User: The target is Sigma-70 region 2 from Actinomycetes: MGDLDEAASVFTGVRPRLFGIAYRMLGSASEADGLLQDVWLRWQATDRSVVDNPGAFLATTTTRLAIDELRSARARRETYVGPWLRSRSTPARTRSWVPSAGRRWNSRS

The starting nanobody, numbered sequentially along its chain: EVQLVESGGGLVQAGESLRLSCAASGSISDSDVVGWYRQPPGKQREGVAAIVGEDSTHYAESVKGRFAISKANAKNTVYLQMNSLRPEDTAVYYCKVIRGASLYWGQGTQVTVSS

Model: All structures and binding outcomes here are computed predictions, with nothing measured in the lab.

User: What happens to predicted binding with p.Ala101Thr? The binder's Ala101, in CDR3, rests against target Arg64.

Model: Binding is predicted to improve, making this candidate the current lead. Thr101 keeps the Arg64 contact and also reaches target Thr61, although binder Arg45 loses its salt bridge to target Glu69. The larger side chain probably covers more of the target's surface.

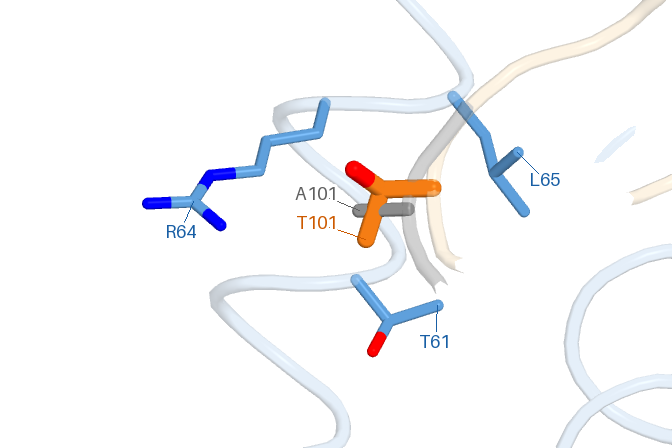
The p.Ala101Thr substitution near target Thr61, Arg64 and Leu65, with old side chains gray, new ones orange and target residues blue. Only one of the repeated predictions is pictured each time, with dashes for its possible hydrogen bonds; some don't hold up in repeat predictions, and the text doesn't count them.

User: Should I prioritize p.Val52Ile with p.Leu103Ser? Val52 in CDR2 packs against target Leu41, Gln44 and Ala45. Leu103 in CDR3 touches target Leu65, Asp68 and Glu69, and its backbone hydrogen-bonds to Asp68.

Model: Yes, predicted binding rises, and both substitutions enter the current lead. Ile52 keeps the same partners, while Ser103 trades leucine's packing for an additional hydrogen bond to Asp68. The pose shifts, and binder Thr101 leaves target Thr61. Fuller packing at 52 or a hydroxyl beside the acidic Asp68 could explain the gain.

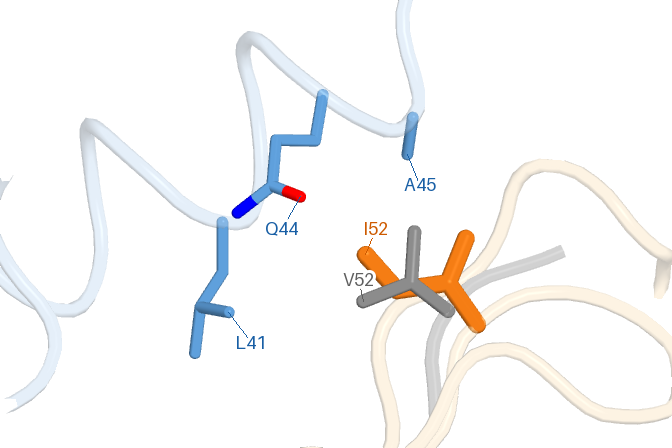
The p.Val52Ile substitution beside target Leu41, Gln44 and Ala45.

User: In the model, does p.Thr101Val with p.Ser103Ala tighten or loosen the complex? Thr101 touches target Arg64, and Ser103 hydrogen-bonds to target Asp68 through backbone and side chain.

Model: Neither; modelled binding is about the same, so the current lead stays. In a shifted pose, Val101 touches Thr61 and Arg64, Ala103 keeps the backbone bond and packs against Asp68, and binder Trp105 gains contact with target Ser72. The added packing may offset the lost hydroxyl bond.

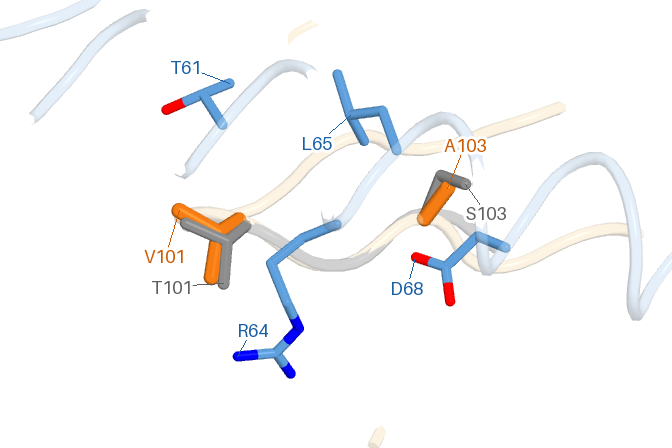
The p.Thr101Val and p.Ser103Ala substitutions near target Thr61, Arg64, Leu65 and Asp68.

User: Is predicted binding weaker or stronger with p.Ser56Gly and p.Tyr59Thr, both in CDR2? Ser56 has no consistent target contact, and Tyr59 only grazes target Trp97, Trp105 and Asn106.

Model: Much weaker, by prediction. The model finds no reliable way to dock this candidate. Such slight contacts don't explain the loss, though either substitution might disturb the shape of CDR2.

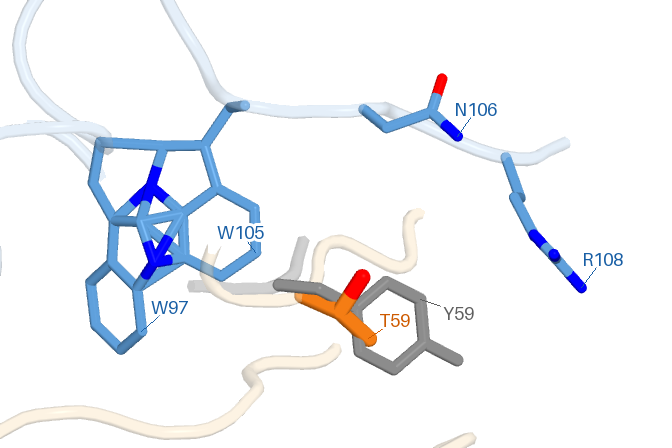
The p.Tyr59Thr substitution laid onto the earlier pose, near target Trp97, Trp105 and Asn106.

User: Compared with the current lead, does p.Ile52Gly with p.Ser103Arg improve modelled binding? Ile52 lies against target Leu41, Gln44 and Ala45, and Ser103 bonds to target Asp68.

Model: No, predicted binding declines sharply, leaving no dependable pose. Glycine removes the side chain that covers the Leu41 patch. Arginine could in principle pair with Asp68, but may be too bulky here. Either could be responsible.

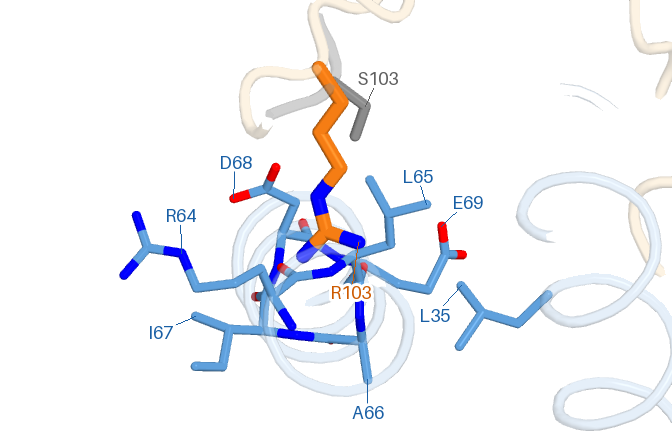
The p.Ser103Arg substitution laid onto the earlier pose, near target Arg64, Leu65, Asp68 and Glu69.

User: Would swapping the current lead for p.Val33Ser with p.His58Phe improve our hit? Val33 in CDR1 and His58 in CDR2 both touch target Leu41, and His58 also meets target Trp105.

Model: No, it is a large predicted setback, with no trustworthy docking. Serine puts a small polar group against a hydrophobic leucine, and phenylalanine lacks histidine's polar ring nitrogens. Both alter the surroundings of Leu41, so their effects can't be separated here.

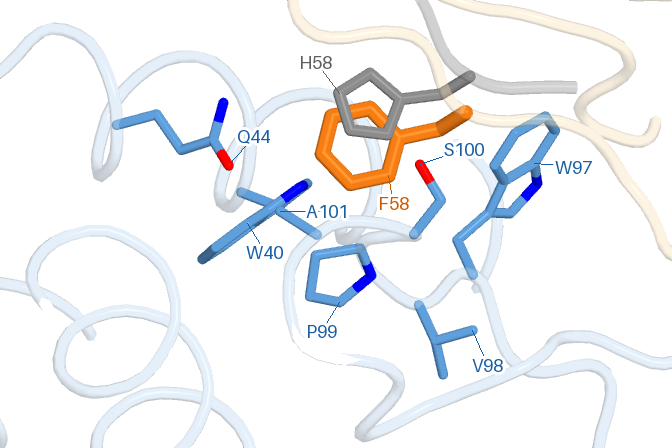
The p.His58Phe substitution with target Trp40, Gln44, Trp97 and Val98.

User: What happens with p.His58Phe and p.Thr101Ser? The original residues contact target Leu41 and Trp105, and target Arg64, respectively.

Model: Predicted binding deteriorates badly, and the complex again has no settled arrangement. Phe58 is common to both candidates, suggesting that a larger, wholly nonpolar ring fits poorly. That remains uncertain, since Ser101 also gives up a methyl group near Arg64.

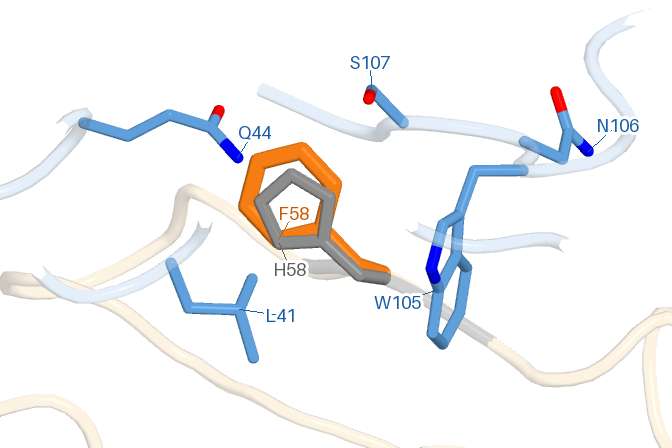
The p.His58Phe substitution laid onto the earlier pose, near target Leu41, Gln44 and Trp105.

User: Should I prioritize p.Ser56Gly with p.Ser103Thr? Ser56 has no regular partner, while Ser103 holds target Asp68.

Model: No, deprioritize it; predicted binding falls steeply. The nanobody adopts a different pose in which neither new residue keeps a consistent target contact. Threonine retains a hydroxyl, but its branch may hinder the approach to Asp68, or Gly56 may make CDR2 too flexible.

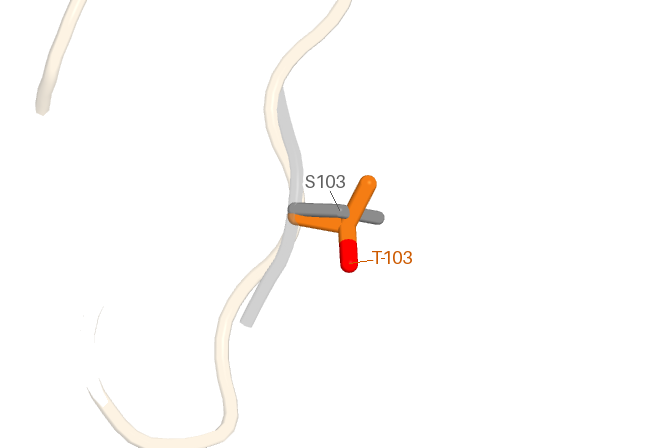
The p.Ser103Thr substitution with the old binder laid onto the new pose, and no target residue close enough to draw.

User: Does p.Tyr59Thr alone tighten or loosen the modelled complex? Tyr59 just brushes target Trp97, Trp105 and Asn106.

Model: It loosens the modelled complex greatly, and no credible pose remains. This substitution is therefore enough to account for the earlier loss alongside p.Ser56Gly. With so little direct contact, the aromatic ring may matter mainly for supporting the binder's own structure.

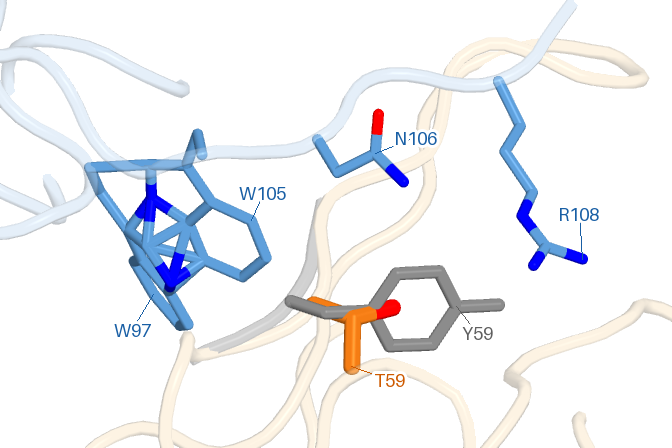
The p.Tyr59Thr substitution laid onto the earlier pose, beside target Trp97, Trp105, Asn106 and Arg108.

User: Weaker or stronger in the model with p.Ile98Ala and p.Ser102Ala in CDR3? Ile98 packs against target Asp38, Arg42 and Leu65, while Ser102 skims target Leu65 and Asp68.

Model: Far weaker in the prediction, which cannot place the binder reliably. Shortening Ile98 is the likelier cause, since alanine can hardly span the same surface, but Ala102 may contribute.

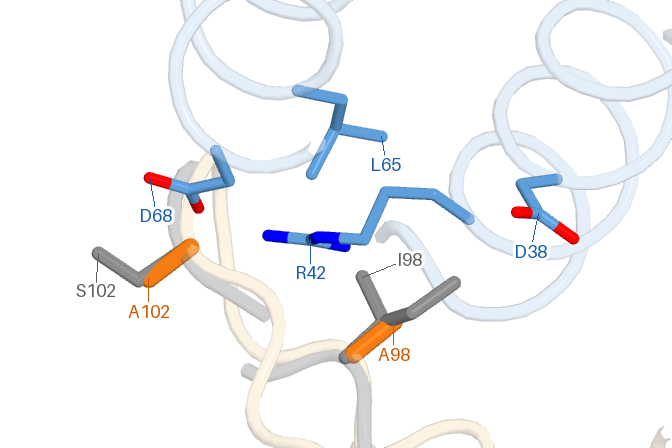
The p.Ile98Ala and p.Ser102Ala substitutions laid onto the earlier pose, near target Asp38, Arg42, Leu65 and Asp68.

User: Is p.Gly100Glu with p.Ser102Gly predicted to bind better than the current lead? The backbone of Gly100 in CDR3 hydrogen-bonds to target Arg42, and Ser102 lightly touches target Leu65 and Asp68.

Model: Yes, predicted binding improves greatly, and this becomes the current lead. Glu100 makes a backbone hydrogen bond to target Arg64, and Gly102 only grazes Asp68. Binder Ser31 and Ile98 gain backbone hydrogen bonds to Arg42, while Thr101 stops packing against Arg64. Moving the flexible glycine along the loop may let CDR3 settle better. An acidic residue could also suit the nearby arginines, although Glu100 shows no salt bridge. Neither substitution can be credited alone.

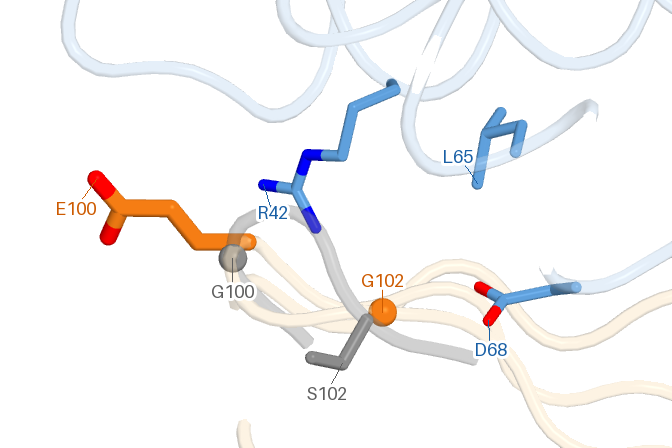
The p.Gly100Glu and p.Ser102Gly substitutions near target Arg42, Leu65 and Asp68.

User: Would p.Ser31Arg improve our hit? Ser31 in CDR1 now bonds to target Arg42 through its backbone.

Model: No, it is predicted to be a lateral change, and the current lead stays. Arg31 makes the same bond, which presumably depends little on the side chain.

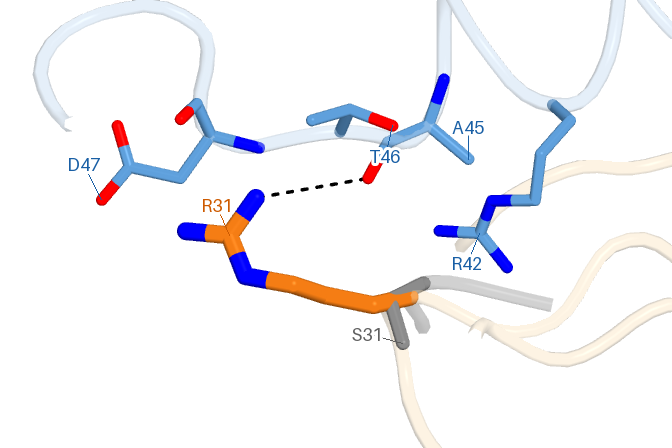
The p.Ser31Arg substitution near target Arg42, Ala45, Thr46 and Asp47.

User: What happens when p.Ser31Arg comes with p.Asp55Gln? Ser31 has that backbone bond, and Asp55 in CDR2 has no lasting target contact.

Model: Predicted binding stays about level, so neither is carried forward. Arg31 keeps the Arg42 bond and adds a salt bridge to target Asp47, while Gln55 remains unengaged. Exposed salt bridges often add little because water competes for both charges, which may apply here.

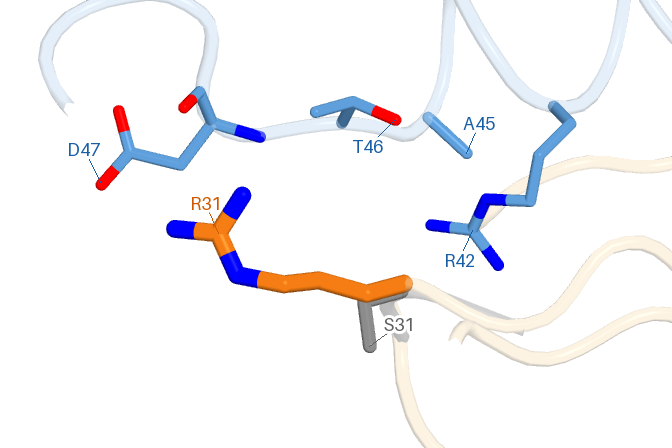
The p.Ser31Arg substitution near target Arg42 and Asp47, with the old binder laid onto the new pose.

User: Should I prioritize p.Ser56Asp with p.Lys96Ser? Ser56 has no stable partner, and Lys96 in CDR3 forms a salt bridge with target Asp38.

Model: No, predicted binding drops heavily, with no convincing pose. Serine has neither the charge nor the reach to replace lysine, so leaving Asp38 without that partner is a plausible cause. An effect of Asp56 can't be excluded.

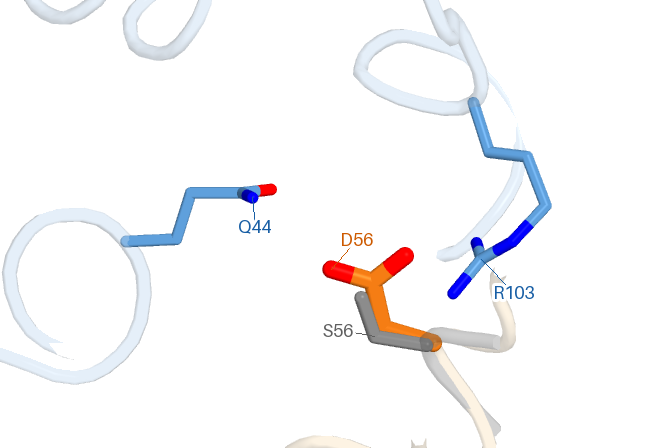
The p.Ser56Asp substitution laid onto the earlier pose, near target Gln44 and Arg103.

User: Does p.Val33Thr with p.Arg99Tyr tighten or loosen the modelled complex? Val33 sits against target Leu41, and Arg99 in CDR3 brushes target Arg42.

Model: It loosens the modelled complex severely, and the docking becomes uncertain. Threonine has nearly valine's shape but replaces a methyl with a hydroxyl, which probably suits Leu41 poorly. Tyr99 might also disrupt CDR3.

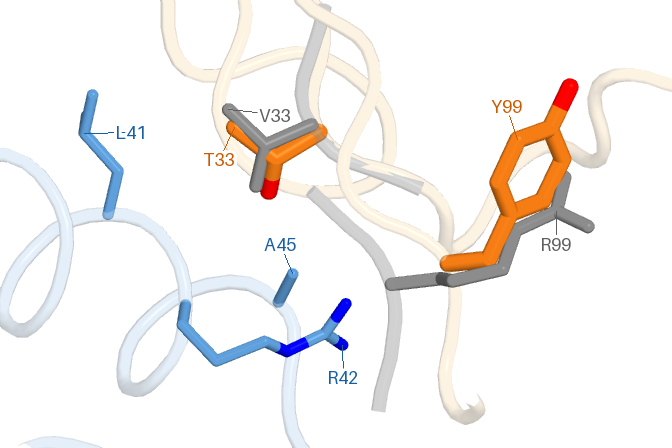
The p.Val33Thr and p.Arg99Tyr substitutions laid onto the earlier pose, near target Leu41, Arg42 and Ala45.

User: Is binding expected to be weaker or stronger with p.Ala50Val? Ala50 in CDR2 nestles against target Leu41 and Trp97.

Model: Much weaker, as computed. Val50 still touches Leu41 but loses Trp97, and the pose shifts. Binder Tyr37 stops packing against target Asp38, and binder His58 leaves Leu41. The salt bridge from binder Arg45 to target Glu69, present again in the current lead, also breaks. The site seems too tight for two more methyl groups.

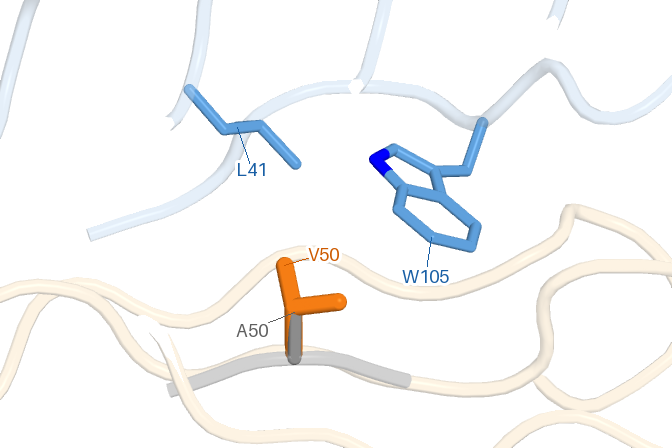
The p.Ala50Val substitution near target Leu41 and Trp105, with the old binder laid onto the new pose.

User: Against the current lead, does p.Asp32Glu with p.Ser56Leu improve computed binding? Asp32 in CDR1 grazes target Arg42, and Ser56 has no persistent contact.

Model: No, predicted binding declines. Glu32 still only grazes Arg42, Leu56 reaches target Leu4, and binder His58 gains a hydrogen bond to target Gln44. However, the pose shifts, separating binder Arg45 from target Glu69 and breaking the bond from binder Glu100 to target Arg64. Those losses apparently outweigh the new contacts.

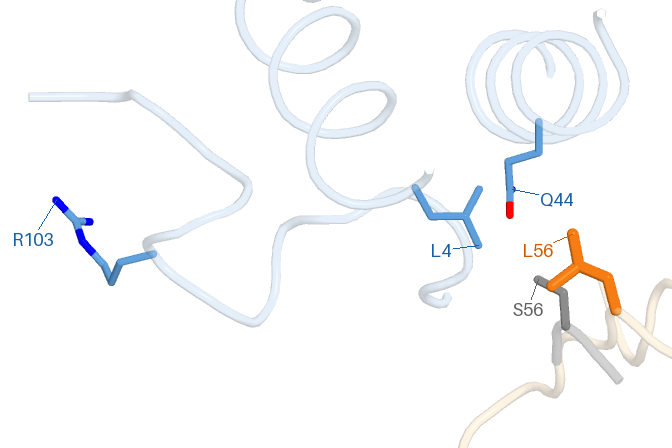
The p.Ser56Leu substitution near target Leu4, Gln44 and Arg103.

User: Would p.Thr57Tyr with p.Tyr59Phe improve our hit? Neither CDR2 residue consistently touches the target in the current lead.

Model: No, the model sees a lateral change, so the current lead stays. Tyr57 packs against target Arg108 and forms a backbone-to-backbone hydrogen bond with it, while Phe59 brushes target Trp105 and Asn106. These contacts seem to add little. Tolerance of phenylalanine, unlike threonine, suggests that position 59 needs the ring more than the hydroxyl.

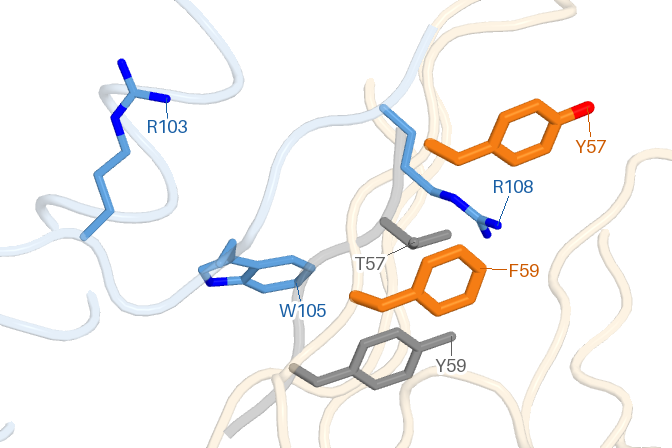
The p.Tyr59Phe and p.Thr57Tyr substitutions near target Arg103, Trp105 and Arg108.

User: What happens with p.Val33Ser alone? Val33 packs against target Leu41.

Model: Predicted binding deteriorates sharply, and no reliable pose emerges. This isolates position 33, where a nonpolar contact with Leu41 appears necessary. It also means the earlier pairing with p.His58Phe says little about Phe58.

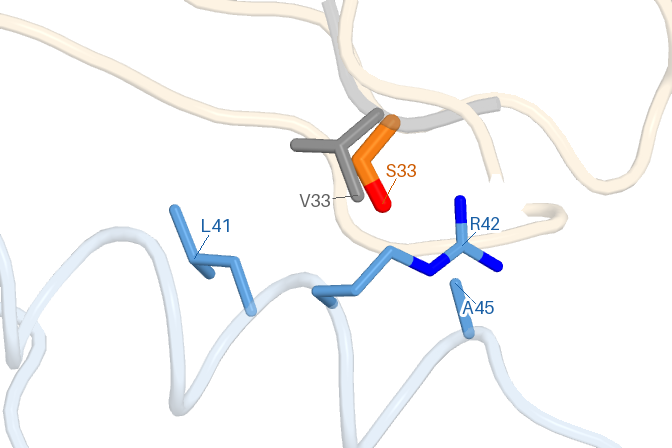
The p.Val33Ser substitution laid onto the earlier pose, near target Leu41, Arg42 and Ala45.

User: Which design is best overall, and what does this target want from a binder?

Model: The best carries p.Val52Ile, p.Gly100Glu, p.Ala101Thr, p.Ser102Gly and p.Leu103Ser. It has a confidently modelled interface and is predicted to bind far better than the starting nanobody.

Its sequence: EVQLVESGGGLVQAGESLRLSCAASGSISDSDVVGWYRQPPGKQREGVAAIIGEDSTHYAESVKGRFAISKANAKNTVYLQMNSLRPEDTAVYYCKVIRETGSYWGQGTQVTVSS

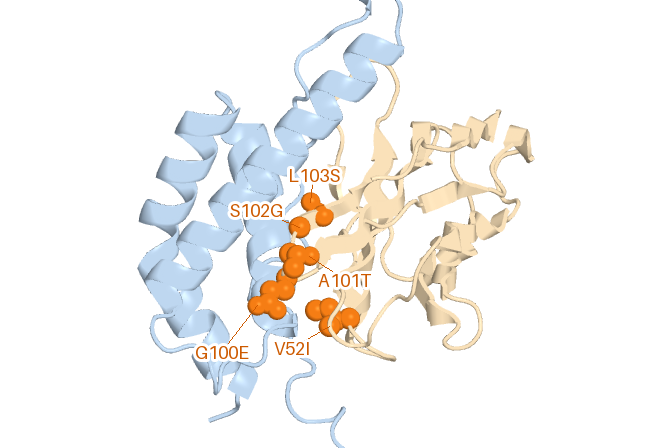
The whole final complex, with the target pale blue, the binder pale orange and side chains that differ from the start as orange spheres.

The predictions favor a close, largely nonpolar fit around target Leu41: valine at binder position 33, a small alanine at 50 and isoleucine at 52, with His58 alongside. They also favor an aromatic ring at 59, probably for structural support.

In CDR3, they favor keeping the positive Lys96 opposite target Asp38 and the bulky, hydrophobic Ile98 across target Asp38, Arg42 and Leu65. Glu100 and Gly102 are favored as a pair, accompanying backbone hydrogen bonds to target Arg42 and Arg64. Position 101 appears to accept threonine or valine, and 103 suits a small serine or alanine whose backbone bonds to target Asp68. From the framework, Tyr37 hydrogen-bonds to target Asp38, and Arg45 and Trp105 engage target Glu69.

The clearest things to avoid are serine at 33, valine at 50 and threonine at 59, each sharply unfavorable alone in the model. Shrinking 52, 96 or 98, placing phenylalanine at 58, replacing Ser56, or putting arginine or threonine at 103 also looks risky, though that evidence comes from paired substitutions. Extra contacts at the edge, from binder positions 31 and 57, bring no predicted gain.